Substitutions in a nanobody modelled against an Acinetobacter BLUF protein

The target is a BLUF domain-containing protein from Acinetobacter shaoyimingii.

Target sequence: MLYQFCYCSTASTKPPEIFDDLRSILTEAYHFNHYHEISGVLYYADGYFFQCVEGEKQHLDQLVEKLKKDQRHKDLKFYGFKIIAERNFAAWKMKYVARHSEIKTYLSDLGFDSFNLNDLDDDAIDILLDILIKADDQPLKSPD

Starting nanobody, numbered sequentially along the chain: EVQLVESGGGLVQAGGSLRLSCVASGIDIEYRIMAWYRQPPGNERDWVATIDGDTTYYADSVKGRFTVSRDNAKNTLYLQMNSLEPEDTATYYCWDFLEDIWGQGTLVTVSS

Structure prediction before any mutation:
């Protein structure tokens, strides 16, 4: 049974410290997701994270526990699990999307000044996911 | 090949202004996370400013005096430096987050 969940959170740091956090988060997510057959997307902008992940429920439950302990973000809001028929991000262990004007425009149309998802409903989440599915991935260059 | 080339550095008196340029090739700078760093003589490289889409961030020591911006048509990142102080003397570097690359630097010397 294939599950999906989304969450948003606030980054614990700002530039320049956030750059090391982003690199380590993406590296760790790639390895964890590879090992547990998880796929997903991470979006970071304006001090906020949005993430959607897909996989088997038991492995996603492990990820949720890791996310709750991770000190690189705070103010976590989980939008719950849903059953999905097929993966949306199958090509990626973790798709990274940096800054997307369509997302900023959509949030502004809803009356938000920043990327704050606390009051978004399921329809708004589905629209954001559609944008993220169509966005070009921007993989970080790994330092040696 | 991705390249960043800084220019616009030079000698300026305290209280003066300079605008630094960073011309990018091999990437499109629109919406990228990019930053300016500086290395004062004999010291480590310090963060100065970041641009992330339309959002800008500044080190406390330069806030209100420096402005980072970009011109997408010229694929160029700028650092406008006003009210310069001798403590601003440094080699200034442009940096791109995704590629993790630096330019060669441009020297700014602020005389008292």
């Amino acid at each position: 049974m294939l599950y999906q969940f989304c969450y948003c959170s606030t980054a614990s740091t700002k530039p320049p410290e956030i750059f090391d956090d982003l690199r380590s988060i993406l590296t760790e997510a790639y390895h964890f997701n590879h090992y547990h057959e998880i796929s997903g997307v991470l979006y970071y902008a304006d001090g906020y994270f949005f993430q959607c992940v897909e996989g088997e429920k038991q492995h996603l439950d492990q990820l949720v526990e890791k996310l709750k302990k991770d000190q690189r973000h705070k103010d976590l809001k989980f939008y719950g699990f849903k059953i999905i028929a097929e993966r949306n991000f199958a090509a990626w262990k973790m798709k990274y999307v940096a800054r997307h004007s369509e997302i900023k425009t959509y949030l502004s149309d809803l009356g938000f000044d920043s990327f704050n998802l606390n009051d978004l409903d399921d329809d708004a989440i589905d629209i954001l996911l559609d944008i993220l599915i169509k966005a070009d991935d921007q993989p970080l260059k790994s330092p040696d | 090949e991705v390249q960043l080339v800084e220019s616009g550095g030079g000698l300026v008196q305290a209280g003066g202004s300079l605008r630094l340029s960073c011309v990018a090739s091999g990437i499109d700078i629109e919406y990228r996370i990019m930053a300016w760093y500086r290395q004062p003589p004999g010291n480590e490289r310090d963060w100065v400013a970041t641009i992330d889409g339309d959002t800008t961030y500044y080190a406390d020591s330069v806030k209100g005096r420096f402005t980072v911006s970009r011109d997408n048509a010229k694929n160029t990142l700028y650092l406008q430096m006003n009210s310069l102080e001798p403590e601003d003397t440094a080699t200034y570097y442009c940096w791109d987050f995704l590629e993790d690359i630096w330019g060669q630097g441009t020297l700014v010397t602020v005389s008292s």

Every structure and binding outcome below is computed, and none has been measured.

In round 1, the likely effect of D52E is stronger predicted binding. In the binder's CDR2, Asp52 only grazes target Tyr44, Ala45, Asp46 and Arg99, whereas Glu52 rests against Tyr44. The extra methylene presumably gives enough reach to outweigh the nearby like charge of Asp46. This variant becomes the reference, the best design so far, on which the next round builds.

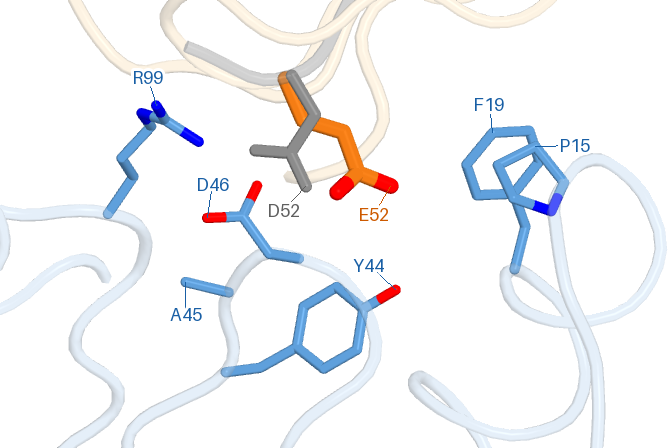
D52E near target Tyr44 and Asp46, with the old side chain gray, the new one orange and target residues blue. Each close-up shows one of several predicted models, with close polar atoms joined by dashes; some don't hold up in repeat predictions, and the text doesn't count them.

The round 2 variant, carrying E52D, L98N and E99G, is modelled as a weaker binder than the reference. Asp52 exchanges contact with target Tyr44 for a hydrogen bond to the Asp46 backbone. In CDR3, Leu98 lies against target Tyr96, Gln138 and Leu140, but polar Asn98 only brushes Tyr96 and Ala98, and Gly99 gives up the salt bridge to target Lys141. Binder Phe97 also loses its backbone hydrogen bond to target Arg23, while binder Asp100 trades packing for a salt bridge there. The lost contacts probably outweigh the new ones, and the reference stands.

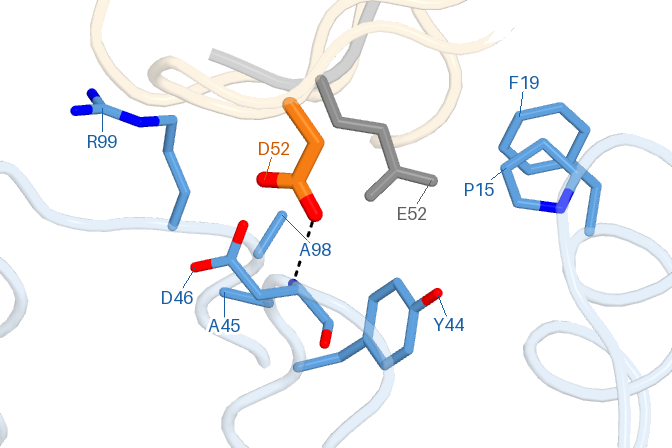
E52D beside target Tyr44, Ala45 and Asp46.

With F97W in round 3, predicted binding suffers greatly. Phe97 in CDR3 sits among target Phe19, Leu22, Arg23 and Leu140, a largely hydrophobic site. The tryptophan variant cannot be placed reliably, which suggests that the larger ring does not fit. Phe97 is retained.

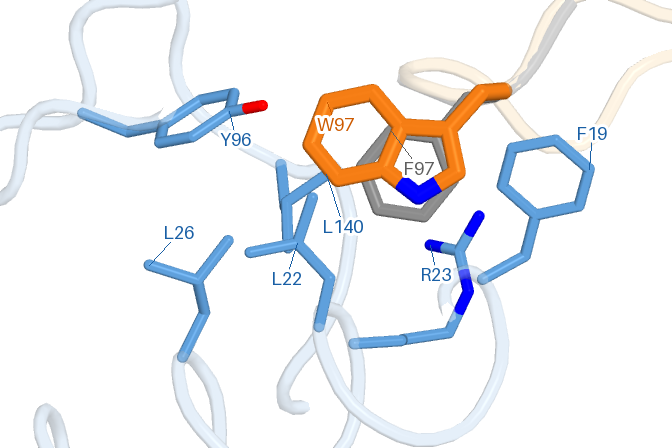
F97W near target Phe19, Leu22, Arg23 and Leu140, with the variant overlaid on the earlier pose.

With Y31R, T55N and D100S in place, the round 4 binder is predicted to fall far short of the reference. In the reference, Tyr31 of CDR1 contacts target Ser101, Thr55 of CDR2 hydrogen-bonds to target Asp46, and Asp100 of CDR3 leans on target Arg23. The variant has no dependable docked structure, so the loss cannot be traced to one position. All three substitutions are dropped.

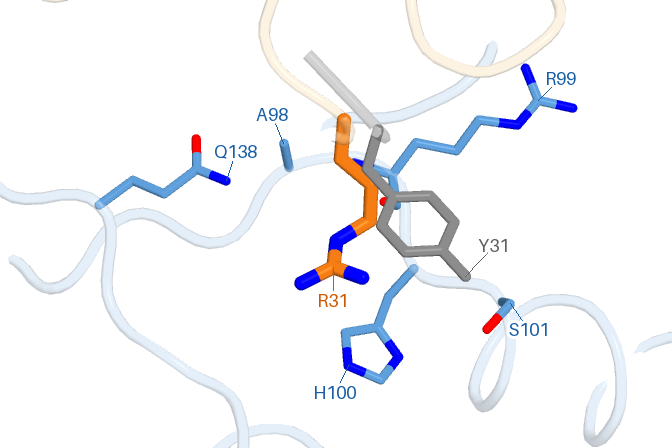
Y31R beside target Arg99, His100 and Ser101.

Round 5 combines F97M and E99R, and the computed outcome is weaker binding. Met97 still touches target Phe19, Leu22 and Arg23, but loses Leu140 and the backbone hydrogen bond to Arg23. Arg99 lies against target Lys141, replacing a salt bridge with a pairing of positive charges, and binder Thr50 loses target Pro15. Either the missing ring or the reversed charge could be responsible. The reference is unchanged.

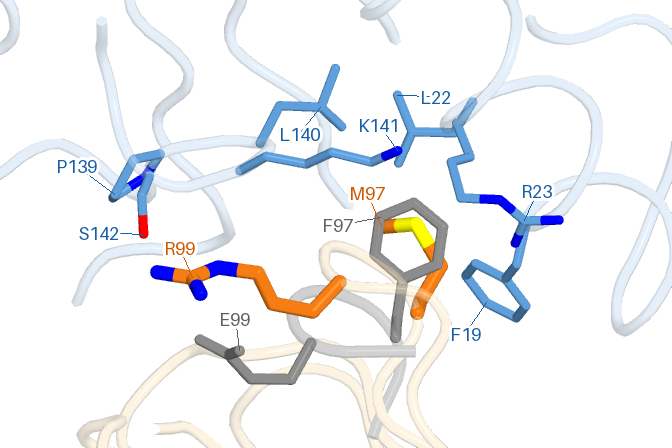
F97M and E99R with target Phe19, Leu22, Arg23, Leu140 and Lys141.

When introduced in round 6, E52Q, W95S and L98P severely impair predicted binding, and the model finds no trustworthy arrangement. Gln52 removes the charge next to target Tyr44 and Asp46, Ser95 removes the ring that meets target Phe19, and Pro98 constrains the CDR3 backbone near target Leu140. Their separate effects are unknown, and none is kept.

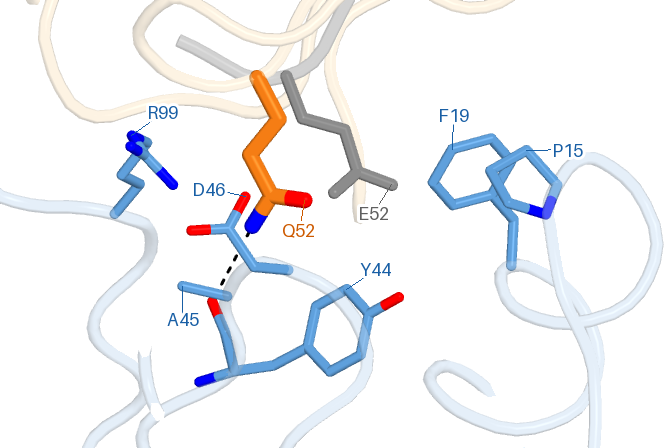
E52Q near target Tyr44 and Asp46.

The likely effect of E52F in round 7 is far weaker predicted binding. Glu52 fits against target Tyr44 beside Asp46, whereas the phenylalanine variant has no reliable placement. A rigid, bulky ring may be unsuited to this partly polar site, even though it removes the like charge. Glu52 stays.

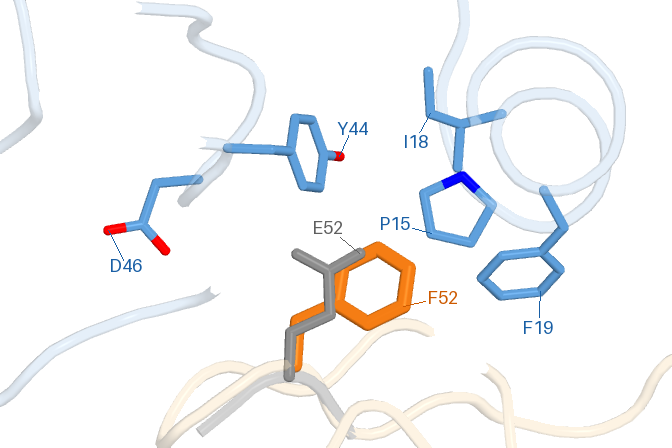
E52F near target Pro15, Tyr44 and Asp46, with the variant superposed on the earlier pose.

Carrying Y31F, E52D and T55S, the round 8 variant is modelled as a much weaker binder. Phe31 keeps target Ser101 and adds Arg99. Asp52 loses target Tyr44 but remains near the negative Asp46, and Ser55 lacks the hydrogen bond that Thr55 makes to that residue. A looser CDR2 is a plausible cause, although these modest changes do not fully explain so large a drop. The variant is discarded.

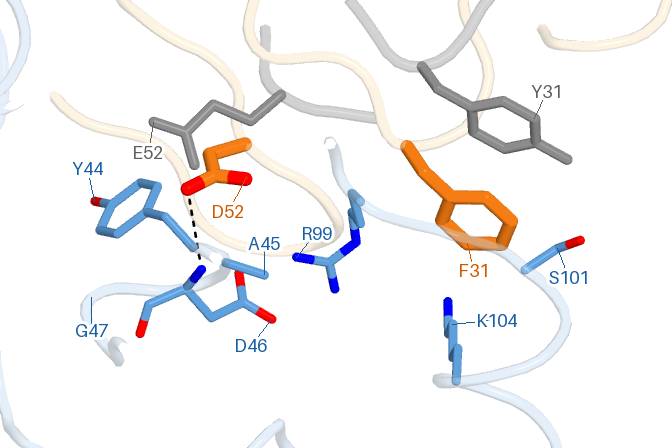
E52D and Y31F with target Tyr44, Asp46, Arg99 and Ser101.

With W95V in round 9, predicted binding declines steeply. Trp95 in CDR3 rests on target Phe19, and the valine variant yields no convincing complex. Like serine in round 6, valine is probably too small to replace that aromatic surface. The reference keeps Trp95.

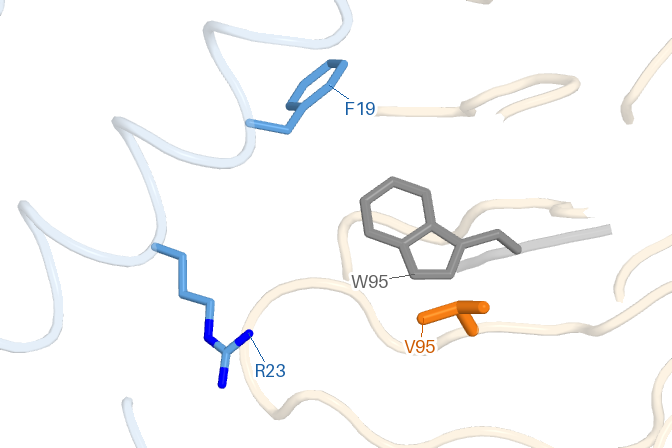
W95V beside target Phe19 and Arg23.

With T50P, G53Q and D54L in CDR2, the round 10 binder is predicted to outbind the reference by a wide margin. Pro50 preserves the contacts of Thr50 with target Pro15 and Phe19. Gly53 and Asp54 only skim target Arg99, but Gln53 lies against Ala45, His100 and Phe115 and hydrogen-bonds to His100 and the Asp46 backbone. Leu54 meets target Lys104 and Phe115, and the backbones of both new residues hydrogen-bond to Asp46.

Binder Tyr31 also gains target His100, Lys104 and Phe115, while framework Trp47 loses target Pro15 and binder Thr55 loses its hydrogen bond to Asp46. The loop appears to engage a new patch with both polar and hydrophobic groups, though no single substitution can be credited. All three enter the reference.

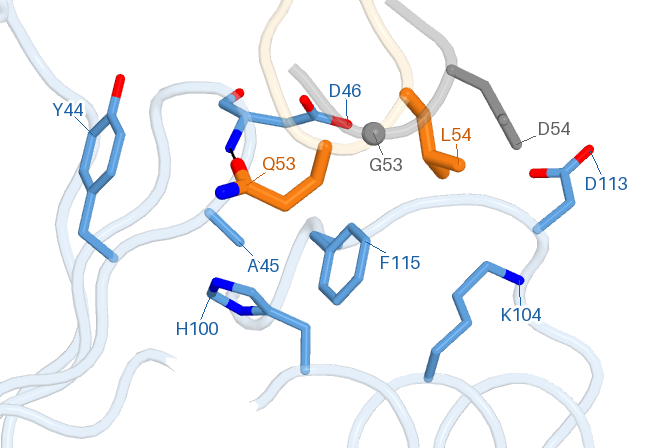
G53Q and D54L with target Asp46, His100, Lys104 and Phe115, with the previous binder overlaid on the new pose.

Round 11 pairs L98I with D100Y in CDR3, and the computed outcome is stronger binding. Ile98 gives up target Tyr96, keeps Gln138 and Leu140, and makes a backbone-to-backbone hydrogen bond with Lys141. Asp100 by now scarcely reaches target Arg23, whereas Tyr100 spreads across Arg23, Lys141, Ser142 and Pro143. Both the added surface and the backbone pairing may contribute, and the pair is carried forward.

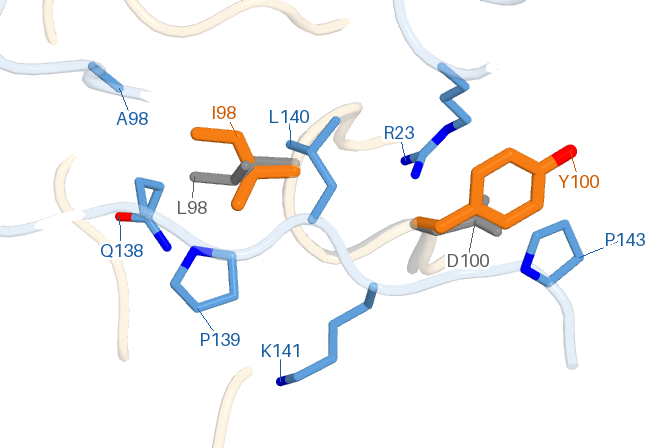
L98I and D100Y with target Arg23, Gln138, Leu140, Lys141 and Pro143.

When introduced in round 12, E52D, L54I and F97Y greatly weaken predicted binding, leaving the binder's position unresolved. In the reference, Glu52 now touches target Pro15, Tyr44 and Asp46 and hydrogen-bonds to Tyr44, which a shorter aspartate may not reach. Ile54 changes the branching next to target Lys104 and Phe115, and Tyr97 adds a hydroxyl at the hydrophobic site around target Leu22. Any of these could matter, and the reference stands.

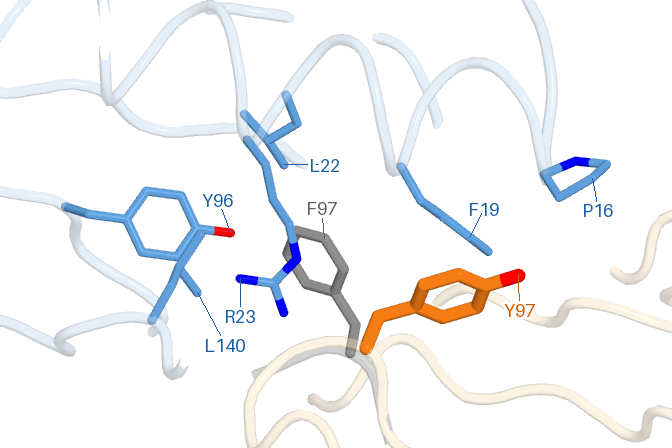
F97Y near target Phe19, Leu22 and Leu140, with the variant overlaid on the earlier pose.

The likely effect of Q53Y and Y100M in round 13 is much weaker predicted binding. The binder docks differently, with Tyr53 against target Pro143 and Met100 against target Leu26, Tyr30 and Met94. The hydrogen bonds of Gln53 and the contacts of Tyr100 are gone, and the new arrangement seems a poor replacement. Neither substitution is adopted.

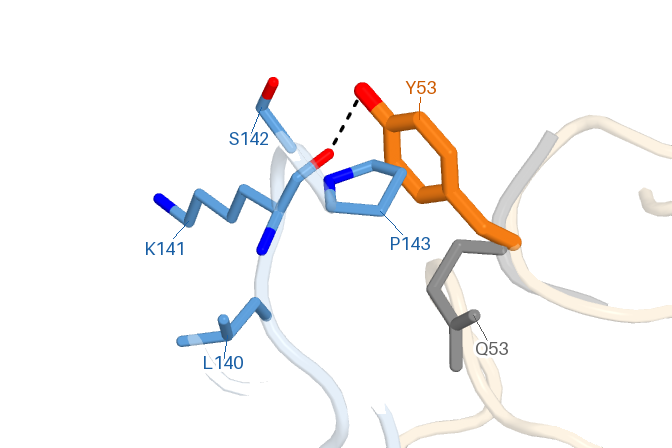
Q53Y near target Lys141, Ser142 and Pro143, with the previous binder superposed on the new pose.

The E52N variant of round 14 is modelled as a far weaker binder, with no well-defined complex. Asparagine removes the like charge beside target Asp46, but it is shorter than glutamate and probably cannot reproduce the packing and hydrogen bond at target Tyr44. Glu52 is retained.

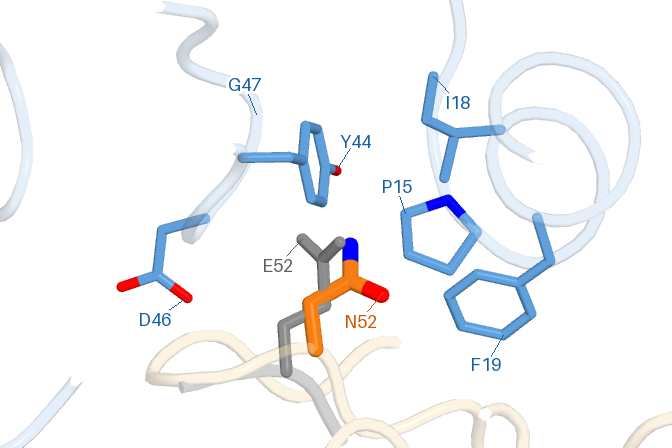
E52N near target Pro15, Tyr44 and Asp46, with the variant overlaid on the earlier pose.

With E30S in round 15, predicted binding is essentially unaffected. Glu30 in CDR1 only brushes target Ser101, and Ser30 makes no lasting contact, so the position seems peripheral. The reference is unchanged.

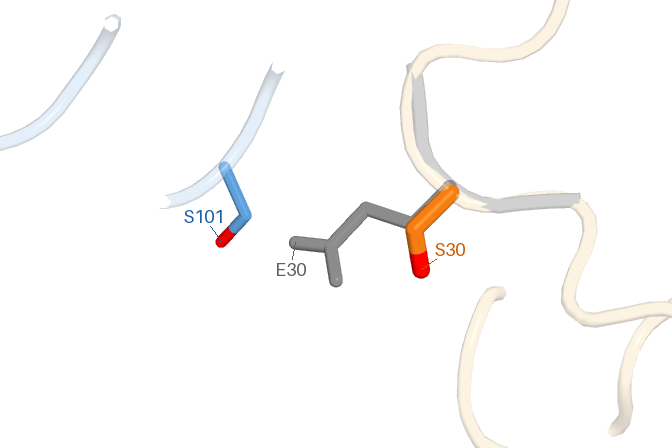
E30S beside target Ser101.

The best design overall is that of round 11, which carries T50P, D52E, G53Q, D54L, L98I and D100Y. Its interface is modelled with confidence, and it is predicted to bind far better than the starting nanobody.

Final sequence: EVQLVESGGGLVQAGGSLRLSCVASGIDIEYRIMAWYRQPPGNERDWVAPIEQLTTYYADSVKGRFTVSRDNAKNTLYLQMNSLEPEDTATYYCWDFIEYIWGQGTLVTVSS

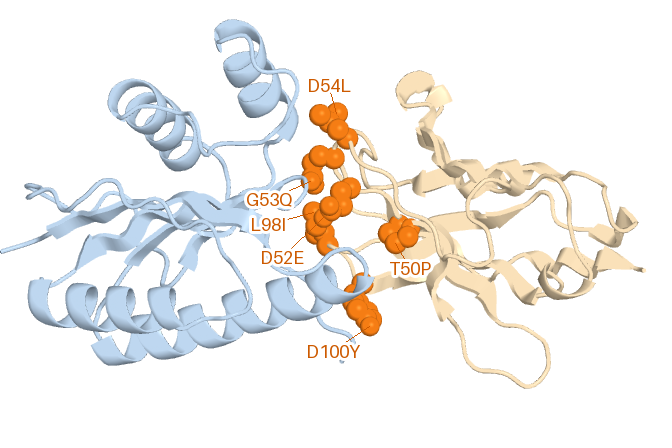
The final complex, with the target pale blue, the binder pale orange and side chains that differ from the start as orange spheres.

The predictions favor a binder that covers target Phe19 and its neighbors with aromatic rings of the right size, Trp95 and Phe97. At position 52 they favor glutamate, apparently for its reach to target Tyr44. The rest of CDR2 does best with Pro50, a hydrogen-bonding Gln53 and a hydrophobic Leu54, a group that joins Tyr31 in covering target His100, Lys104 and Phe115 while bonding to Asp46. Along target residues 138 to 143, the favored combination is an aliphatic residue at binder position 98, an acid at 99 facing Lys141, and tyrosine at 100.

The predictions argue against a small residue at 95, tryptophan at 97, and aspartate, asparagine or phenylalanine at 52. Polar or proline replacements at 98, loss of the acid at 99 and other changes at 97 also look unfavorable, although these appear only alongside other substitutions.